# An antibody Fv against UPF0235 protein E7028_03600

This site mixes greasy and charged surface. Leucines and an isoleucine from a helix and nearby strands lie among loops carrying glutamate, aspartate, lysine and arginine. A binder has to cover the nonpolar parts without stranding polar groups that would otherwise bond to water.

The target is UPF0235 protein E7028_03600 from Planctomycetia, and the sequence may be one domain of it. Every structure and binding verdict here is computed; none is measured.

Target: MALEKSGNGVILPVKGAPGSKKNEVRDATDGMLKVCCTQIPEKGKANKAILEVLAKSLGLKRSQISLLSGETDSRKKFLVENISVEELQRKIESALE

Starting Fv: VH: QVQLVQSGAEVKKPGSSVKVSCKASGGKISNYTISWVRQAPGQGLEWMGWIKISIGKTNYAQKFQGRVIITADESSNTAYMELNSLKSEDTAVYYCAKMRIFLDTSSGFSLTVTLNIWGQGTMVTVSS VL: DIVLTQTPLSLPVSLGDQASISCRSSQSLVNSNGNTHLHWYLQKPGQSPKLLIYKASSRFSGVPDRFSGSGSGTDFTLKISRVEAEDLGVYFCSQNLNYYQFTFGAGTKLELK

The two are predicted to dock like this:
């Protein structure tokens, strides 16, 4: 999956990994950004925890991130509003560096 | 702009240890993965290992496993490389270097990992 | 284990010459995602290495367009179209096919005749 522009924002493909040892953005080697959270997999709670890790790790506001798809799937898409593809790409690179 | 400034040259005896420091300025070292690379006189570059400081994770080259310890101190914004049981063949310039990642998003997320910012180097001479 | 062989080890030039430096890998440096994990660094006299080219052919920020990288698989070339004084030094190729473990070639010294 690639970063897809959507309006003033970008669609970010994510692989969620709840029940991990640490909250972190970990890798992007299989076409999705891997996001680990310590929250155990529970309906809705894991998605909120993953959103929090994204916001903190990428230096984004929580209000600019929303879940588009994959509510019950480890493979998720988030909308990140008010950002260019280039800017989001640099934020992801920095988080993984 | 991030800069890495290393500690000064050292002369050591065989069997001793050396600990080289690498201080970041213009950024927080906790945001980085720091590699250590050495260069013996007149020779090429040899990667030793890295630390991803935010999570305390280390990875060492097999050759140095058991002799090298890479650490960091976030409060002093400094990474360290300690090499134990020194031999004359450990005489080299030791560099710290910051990892730089390039993300290709055009054909399904792939990473390129490089070393873009290097310290000035620290000469370690091991002689009797 | 992946071995990088650079040729020549020394390349004497005059300013304005075209220069060509080879790096050969014992294994393909293209991973399953199609990316090439071959990079070039320049170490100027008395300085630390600096990133020059990544992914075989992509110039790092601030690198002049007289530098070009090419090749795929196991055979790679760095070319300098018109050598300038600031280009002198040792050129290293580097691989990290497994992302986080690096090896380097022995280097090619670009020097004045």
């Amino acid at each position: 999956m690639a970063l897809e522009k959507s309006g003033n924002g970008v669609i970010l493909p994510v692989k969620g990994a709840p029940g991990s040892k640490k909250n972190e953005v970990r890798d992007a080697t299989d076409g999705m950004l891997k996001v680990c959270c310590t929250q155990i997999p529970e309906k809705g709670k894991a998605n909120k925890a993953i959103l929090e890790v994204l916001a903190k790790s990428l230096g984004l506001k929580r209000s600019q991130i929303s879940l588009l798809s994959g509510e019950t799937d480890s493979r998720k898409k988030f909308l990140v509003e008010n950002i260019s593809v280039e800017e989001l790409q640099r934020k992801i690179e920095s988080a993984l560096e | 702009q991030v800069q890495l400034v290393q500690s000064g040259a050292e002369v050591k005896k065989p069997g001793s240890s050396v600990k080289v420091s690498c201080k970041a300025s213009g950024g927080k070292i906790s945001n980085y993965t720091i590699s250590w690379v050495r260069q013996a006189p007149g020779q090429g570059l040899e990667w030793m290992g890295w630390i991803k400081i935010s999570i305390g994770k280390t990875n060492y080259a097999q050759k140095f496993q058991g002799r090298v310890i890479i650490t960091a101190d976030e409060s002093s914004n400094t990474a360290y490389m300690e090499l134990n049981s020194l031999k004359s063949e450990d005489t080299a310039v030791y560099y710290c270097a910051k990892m730089r990642i390039f993300l290709d998003t055009s054909s399904g997320f792939s990473l390129t990992v490089t070393l873009n910012i290097w310290g000035q180097g620290t000469m370690v001479t091991v002689s009797s | 284990d992946i071995v990088l062989t650079q040729t020549p080890l020394s390349l004497p030039v005059s300013l304005g010459d075209q220069a060509s430096i080879s790096c050969r890998s014992s294994q393909s440096l293209v991973n399953s995602n199609g990316n090439t994990h071959l990079h070039w660094y320049l170490q100027k006299p008395g300085q630390s290495p600096k990133l020059l080219i990544y992914k075989a052919s992509s110039r790092f920020s601030g690198v002049p367009d007289r530098f070009s990288g090419s090749g795929s698989g196991t055979d790679f070339t760095l070319k300098i179209s018109r050598v300038e004084a600031e280009d002198l030094g040792v050129y290293f190729c580097s691989q990290n096919l497994n992302y986080y473990q690096f090896t380097f070639g022995a280097g090619t010294k670009l020097e004045l005749k």

Numbering runs sequentially along each chain, without an antibody numbering scheme. Binder residues are marked VH or VL.

At the start, CDR-H3 supplies most of the interface. VH I101 and L103 lie against the helix near the target's C-terminus, VH F109 covers a patch around target M32, and VH K98 and R100 form salt bridges with target E97. Each variant is made from the incumbent, the best design so far, and compared with it.

## 1. VH M99→L

VH M99, in CDR-H3, only grazes target E97.

Computed binding is about level, so the starting design remains the incumbent. Leucine makes the same marginal contact, which suggests that either nonpolar side chain serves here.

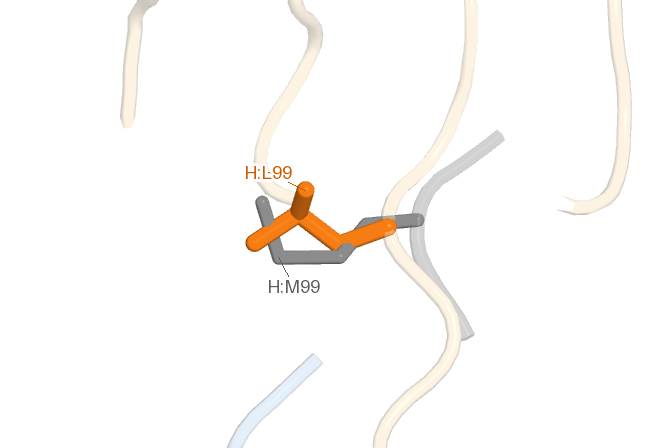
VH M99→L, with no target residue near enough to draw; close-ups show the old side chain in gray, the new in orange and target residues in blue. In every panel, a dashed line is a polar contact in that particular model; the text goes by what most predictions agree on, which may be fewer bonds.

## 2. VH T105→I/S110→D

In CDR-H3, VH T105 packs against target L3 and Q89 and hydrogen-bonds to Q89. VH S110 brushes target A28.

The calculation favors this variant, and both mutations are carried forward. Isoleucine loses the hydrogen bond but keeps the packing, plausibly offering L3 a better nonpolar partner. Aspartate only skims target A28 and T29, and VH F109 gains contact with target A2. Neither mutation can be credited alone.

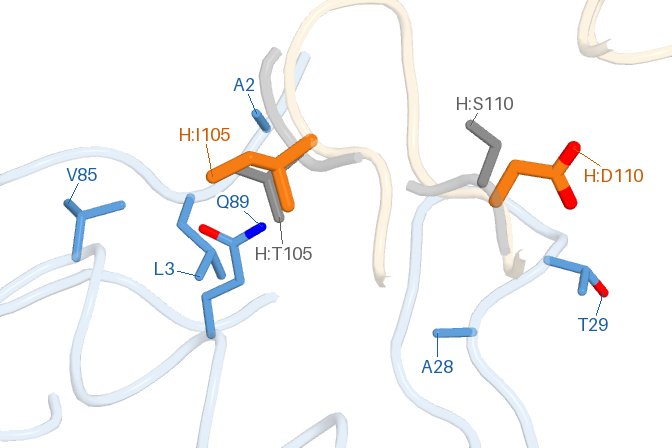
VH T105→I/S110→D with target A2, L3, A28, T29, V85 and Q89.

## 3. VH K52→F/VL Y99→S

VH K52, in CDR-H2, hydrogen-bonds to the backbone of target A95. VL Y99, in CDR-L3, rests on target T29.

The variant is far inferior by the score and is dropped. No reliable pose emerges, so there are no new contacts to read. Phenylalanine cannot donate lysine's hydrogen bond, and serine lacks tyrosine's broad face; either loss could matter.

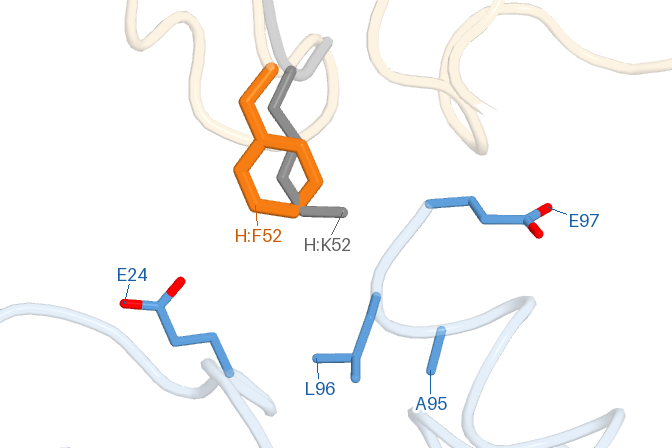
VH K52→F, overlaid on the earlier pose, with target E24, A95, L96 and E97.

## 4. VH I101→L/F109→T

VH I101 packs against target L96 and E97, with a backbone hydrogen bond to E97. VH F109 spans target A2, L3, A28, G31 and M32.

Computed binding goes down sharply, and the incumbent stays. The model cannot place this Fv with confidence. Two hydrophobic anchors change together: leucine moves a branch point, while threonine is small and polar for the patch it inherits.

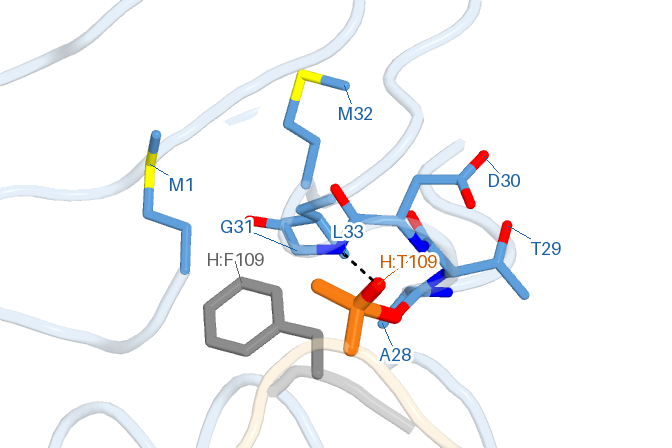
VH F109→T with target M1, the A28–M32 loop and L33.

## 5. VH M99→L/I101→V

VH M99 still lies at the fringe of target E97, while VH I101 sits on target L96 and E97.

This pair outperforms in silico and becomes the incumbent. VH L99 now packs against E97. VH V101 keeps isoleucine's contacts and adds target E93, and VH D110 gains a backbone hydrogen bond with target A28.

Because VH M99→L alone was neutral on an earlier background, valine is the likelier contributor. It keeps the β-branch with one carbon fewer, perhaps letting the loop settle closer to the helix.

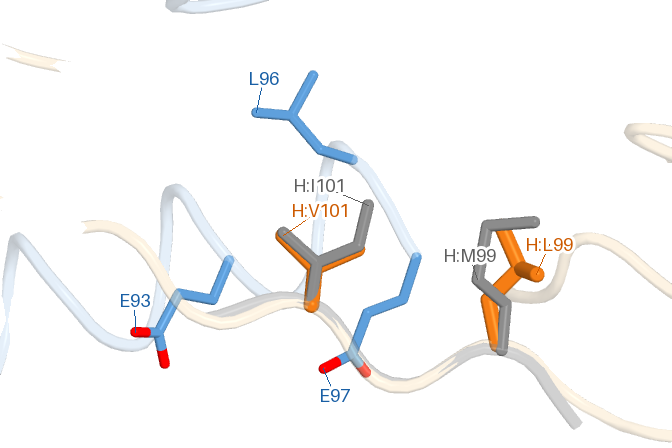
VH M99→L/I101→V with target E93, L96 and E97.

## 6. VH F109→I

The ring of VH F109 now covers target A2, L3, P13, A28, G31 and M32.

By the model, this variant is more likely to bind, and it takes over as incumbent. Isoleucine packs against just P13 and M32, but its backbone hydrogen-bonds with that of target G31. Elsewhere, VH W50 meets target R26, VL Y99 meets target D27, and VH I105 trades target Q89 for M1. VH R100 loses its salt bridge to target E93, and VH D110 its backbone bond.

A more compact hydrophobe apparently lets the Fv reseat, so a residue can touch less and still fit better.

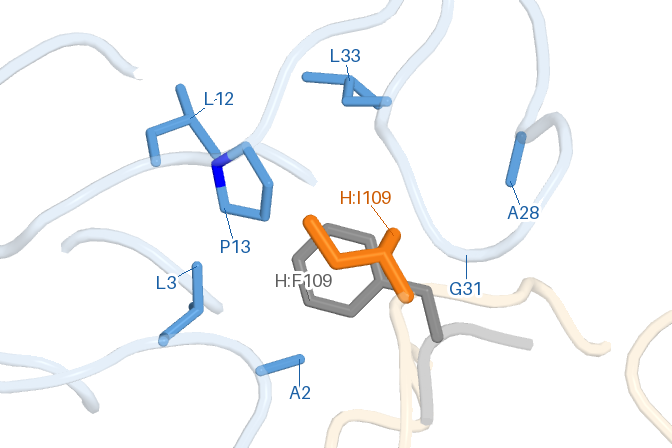
VH F109→I with target A2, L3, L12, P13, A28, G31 and L33.

## 7. VH L103→A/G108→R

VH L103 packs against target Q89, I92 and E93, and its backbone hydrogen-bonds to Q89 and E93. VH G108 lightly touches target A2 and G31.

The calculation disfavors the pair, which is discarded. Alanine keeps the backbone bonds but packs only on E93. Arginine adds packing on target M1 and G31 and hydrogen bonds to the backbones of M1 and D30. These may not repay uncovering I92, though losing glycine's flexibility could also cost.

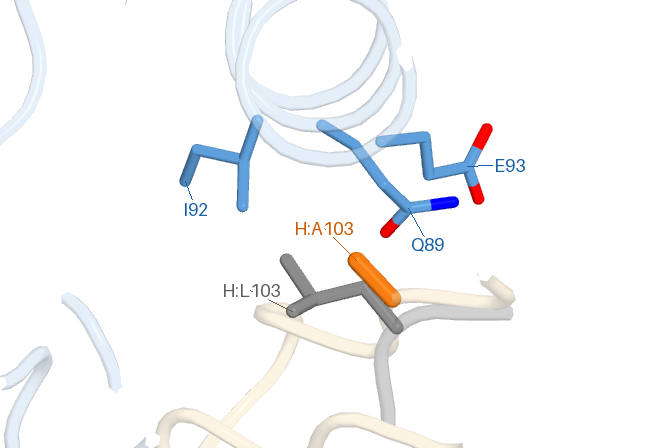
VH L103→A with target Q89, I92 and E93.

## 8. VH L99→H/VL Y99→D

VH L99 lies at the edge of target L96 and E97, and VL Y99 packs against target D27.

The variant underperforms badly in silico and is set aside. Histidine hardly reaches E97. Aspartate forms a salt bridge with target R26, but VH W50 and VL Y100 both stop packing on that arginine. An exposed ion pair may be poor compensation for aromatic cover, and histidine may not suit a previously nonpolar position.

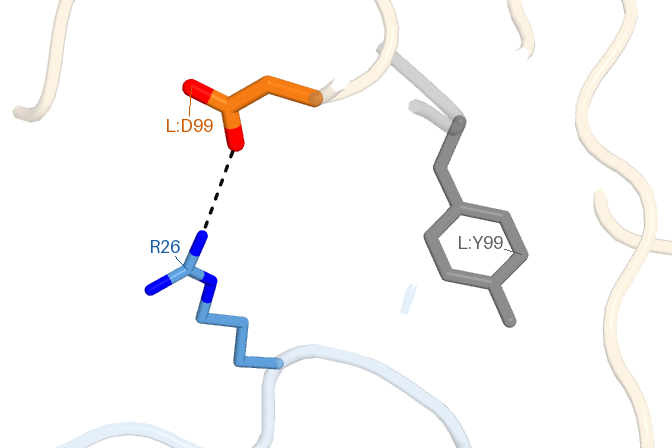
VL Y99→D with target R26, the old binder overlaid on the new pose.

## 9. VH G108→A/D110→S

Both CDR-H3 residues are peripheral: VH G108 skims target A2 and G31, and VH D110 skims target A28.

Computed binding goes down, leaving the incumbent in place. The replacements make the same faint contacts, so those do not explain the result. Farther away, the aromatic packing on target R26 and D27 disappears, while contacts to target E93 and Q89 return. A change in loop shape may be responsible.

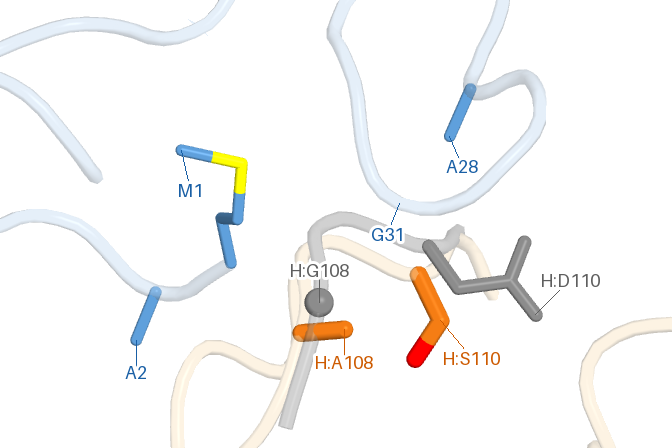
VH G108→A/D110→S with target M1, A2, A28 and G31.

## 10. VH I55→R

VH I55, in CDR-H2, packs against target E24 and R26.

The score hardly distinguishes the two designs, and the incumbent keeps isoleucine. Arginine packs against E24, forms a salt bridge with it, and makes hydrogen bonds involving target K22 and V25. Meanwhile VH W50 and VL Y100 stop packing on R26. Gains and losses seem to cancel, so that aromatic cover is not indispensable.

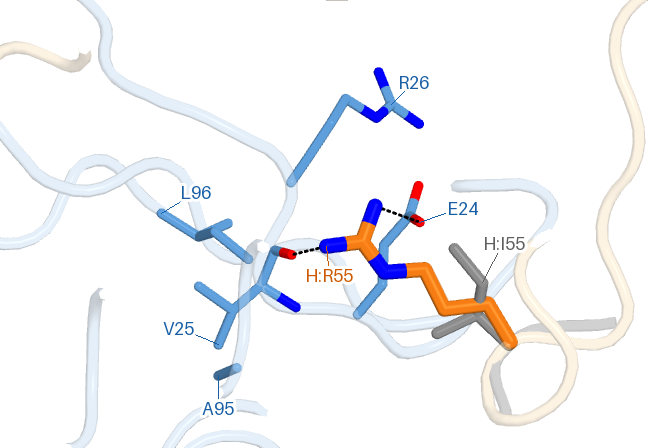
VH I55→R with target E24, V25, R26, A95 and L96.

## 11. VH I55→Y/VL Y100→D

VH I55 again starts on target E24 and R26. VL Y100, in CDR-L3, packs against R26 and hydrogen-bonds to its backbone.

The model rates this variant much less likely to bind, and it is not kept. VH Y55 makes much the same contacts as arginine did, without the salt bridge. VL D100 finds no stable partner, despite a charge that complements R26. Since VH position 55 has tolerated a long side chain, losing the VL tyrosine is the stronger suspect.

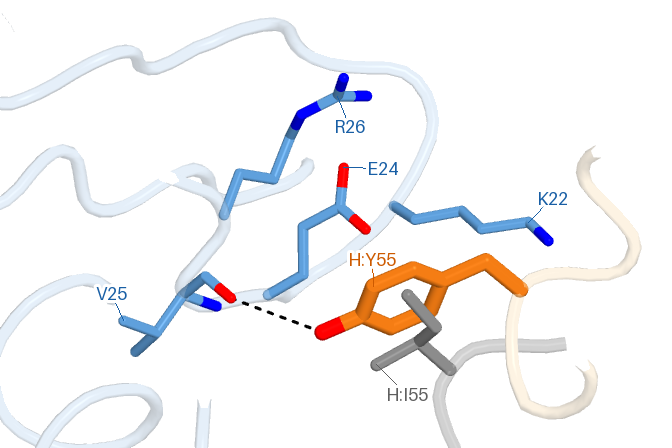
VH I55→Y with target K22, E24, V25 and R26.

## 12. VH I55→Q/R100→H

VH I55 lies on target E24 and R26, and VH R100 forms a salt bridge with target E97.

The pair is strongly disfavored by the calculation, so the incumbent stands. Glutamine packs against E24 and hydrogen-bonds to the R26 backbone. Histidine, shorter and mostly uncharged, offers E97 only a hydrogen bond. The lost charge pairing is a plausible cause, although glutamine may share the blame.

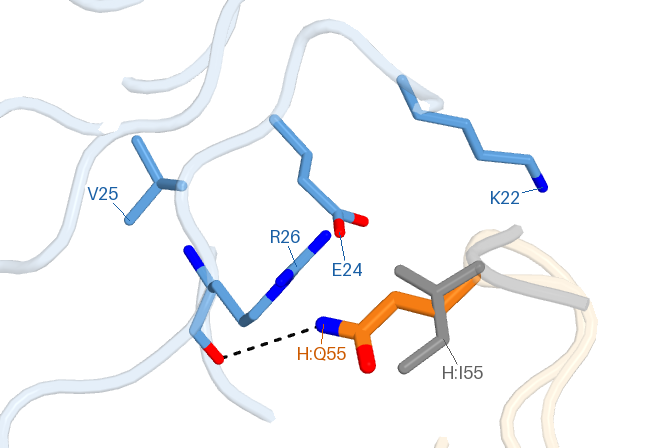
VH I55→Q with target K22, E24, V25 and R26, the old binder overlaid on the new pose.

## 13. VH W50→V/V101→T

VH W50, in CDR-H2, packs against target R26. VH V101 nestles among target E93, L96 and E97.

Computed binding falls steeply, and neither mutation is retained. The predicted pose is too uncertain to interpret. Threonine resembles valine in shape but would bring a hydroxyl toward L96, while removing tryptophan may disturb the Fv's own packing.

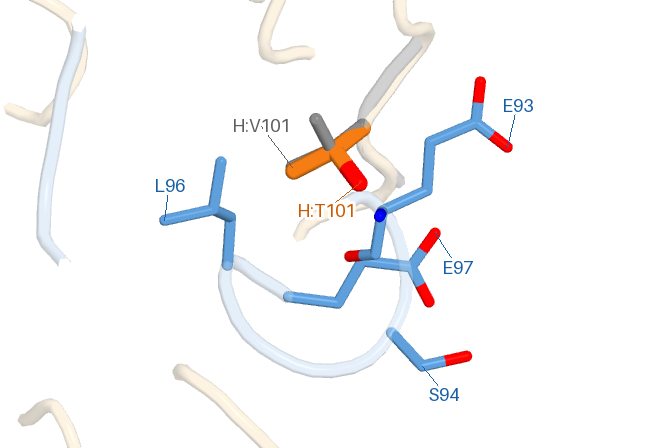
VH V101→T, overlaid on the earlier pose, with target E93, S94, L96 and E97.

## 14. VH W50→F/D110→G

VH W50 presents its indole to target R26, while VH D110 just reaches target A28.

By the score, this variant is markedly inferior and goes no further. Neither replacement holds a consistent target contact, and VH I105 loses its hold on target M1 and A2. The smaller ring may fall short of R26, and glycine may loosen CDR-H3.

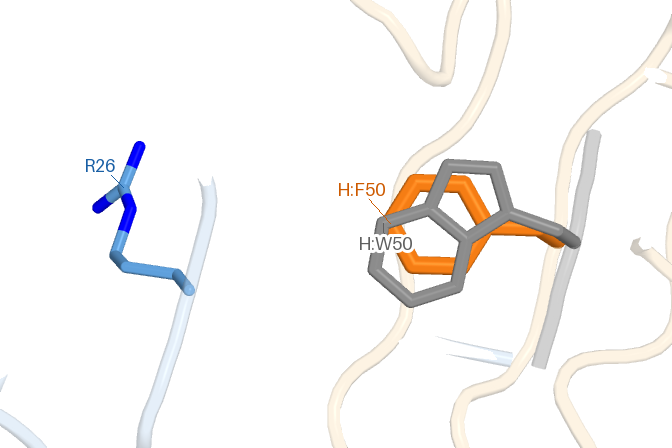
VH W50→F with target R26.

## 15. VH V101→L/I109→F

VH V101 packs against target E93, L96 and E97. VH I109 touches target P13 and M32 and shares a backbone hydrogen bond with G31.

The variant underperforms by a wide margin in silico, and the incumbent holds. Leucine loses E93. Phenylalanine keeps the G31 bond and spreads over a broader patch, but VH W50, K52 and K57 lose their contacts with target R26, A95 and E24, respectively. Restoring the ring undoes variant 6, and leucine may add to the cost by crowding the helix.

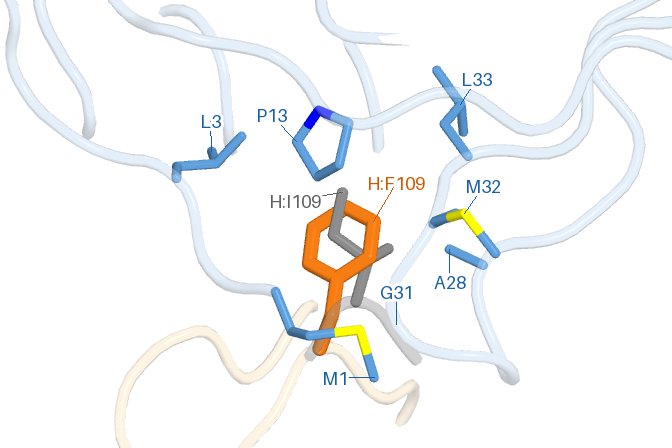
VH I109→F with target M1, L3, P13, A28, G31, M32 and L33.

## 16. VL N33→L/S58→T

VL N33, in CDR-L1, hydrogen-bonds to the backbone of target G31. VL S58, in CDR-L2, has no persistent target contact.

Computed binding goes up, and both mutations enter the incumbent. Leucine packs against G31, where the absence of a side chain leaves room, while threonine stays out of contact. VH L111 gains target A28, VL Y100 hydrogen-bonds to the target L96 backbone, and VH I109 loses target M32. Leucine is the more obvious contributor, but it is not tested alone.

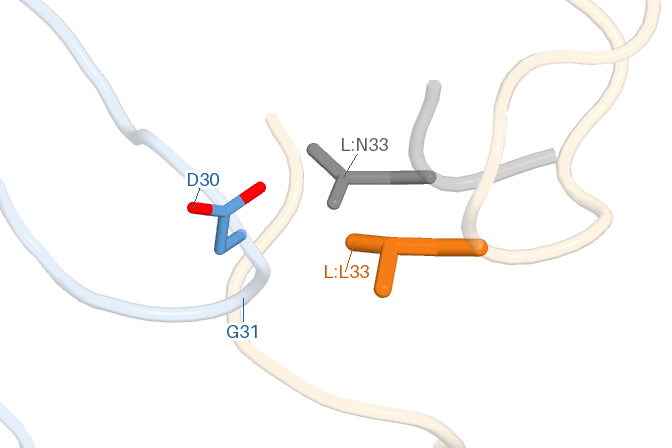
VL N33→L with target D30 and G31.

## The resulting design

Variant 16 is the best overall, carrying VH M99→L/I101→V/T105→I/F109→I/S110→D and VL N33→L/S58→T. It is far superior to the start by the score, and its interface is confidently predicted.

Final Fv: VH: QVQLVQSGAEVKKPGSSVKVSCKASGGKISNYTISWVRQAPGQGLEWMGWIKISIGKTNYAQKFQGRVIITADESSNTAYMELNSLKSEDTAVYYCAKLRVFLDISSGIDLTVTLNIWGQGTMVTVSS VL: DIVLTQTPLSLPVSLGDQASISCRSSQSLVNSLGNTHLHWYLQKPGQSPKLLIYKASTRFSGVPDRFSGSGSGTDFTLKISRVEAEDLGVYFCSQNLNYYQFTFGAGTKLELK

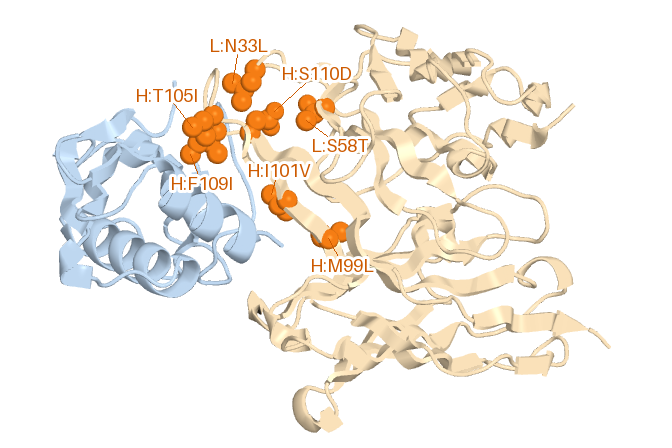
The final complex, with the target pale blue, the binder pale orange and side chains that differ from the start as orange spheres.

## What this target wants

The predictions favor aliphatic side chains of the right size along CDR-H3. Valine at VH 101 fits target E93, L96 and E97, and leucine at VH 103 reaches I92. Isoleucines at VH 105 and 109 cover target L3 and P13 while their backbones bond to A2 and G31. VH L111 packs on target D27, A28 and L96.

Around this core, the favored designs keep positive charge at VH K98 and R100 for target E97, and at VH K57 for target E24. VH T33 and K52 hydrogen-bond to the target's C-terminal backbone. Aromatics at VH W50, VL Y99 and VL Y100 cover target R26 and D27, and VL L33 rests on G31. VH 55 accepts isoleucine or arginine.

The clearest thing to avoid is phenylalanine in place of isoleucine at VH 109. On the weaker evidence of paired mutations, the predictions also discourage leucine or threonine at VH 101, shrinking VH W50 or L103, removing the charge of VH K52 or R100, replacing the CDR-L3 tyrosines with small polar residues, and altering VH G108 or D110.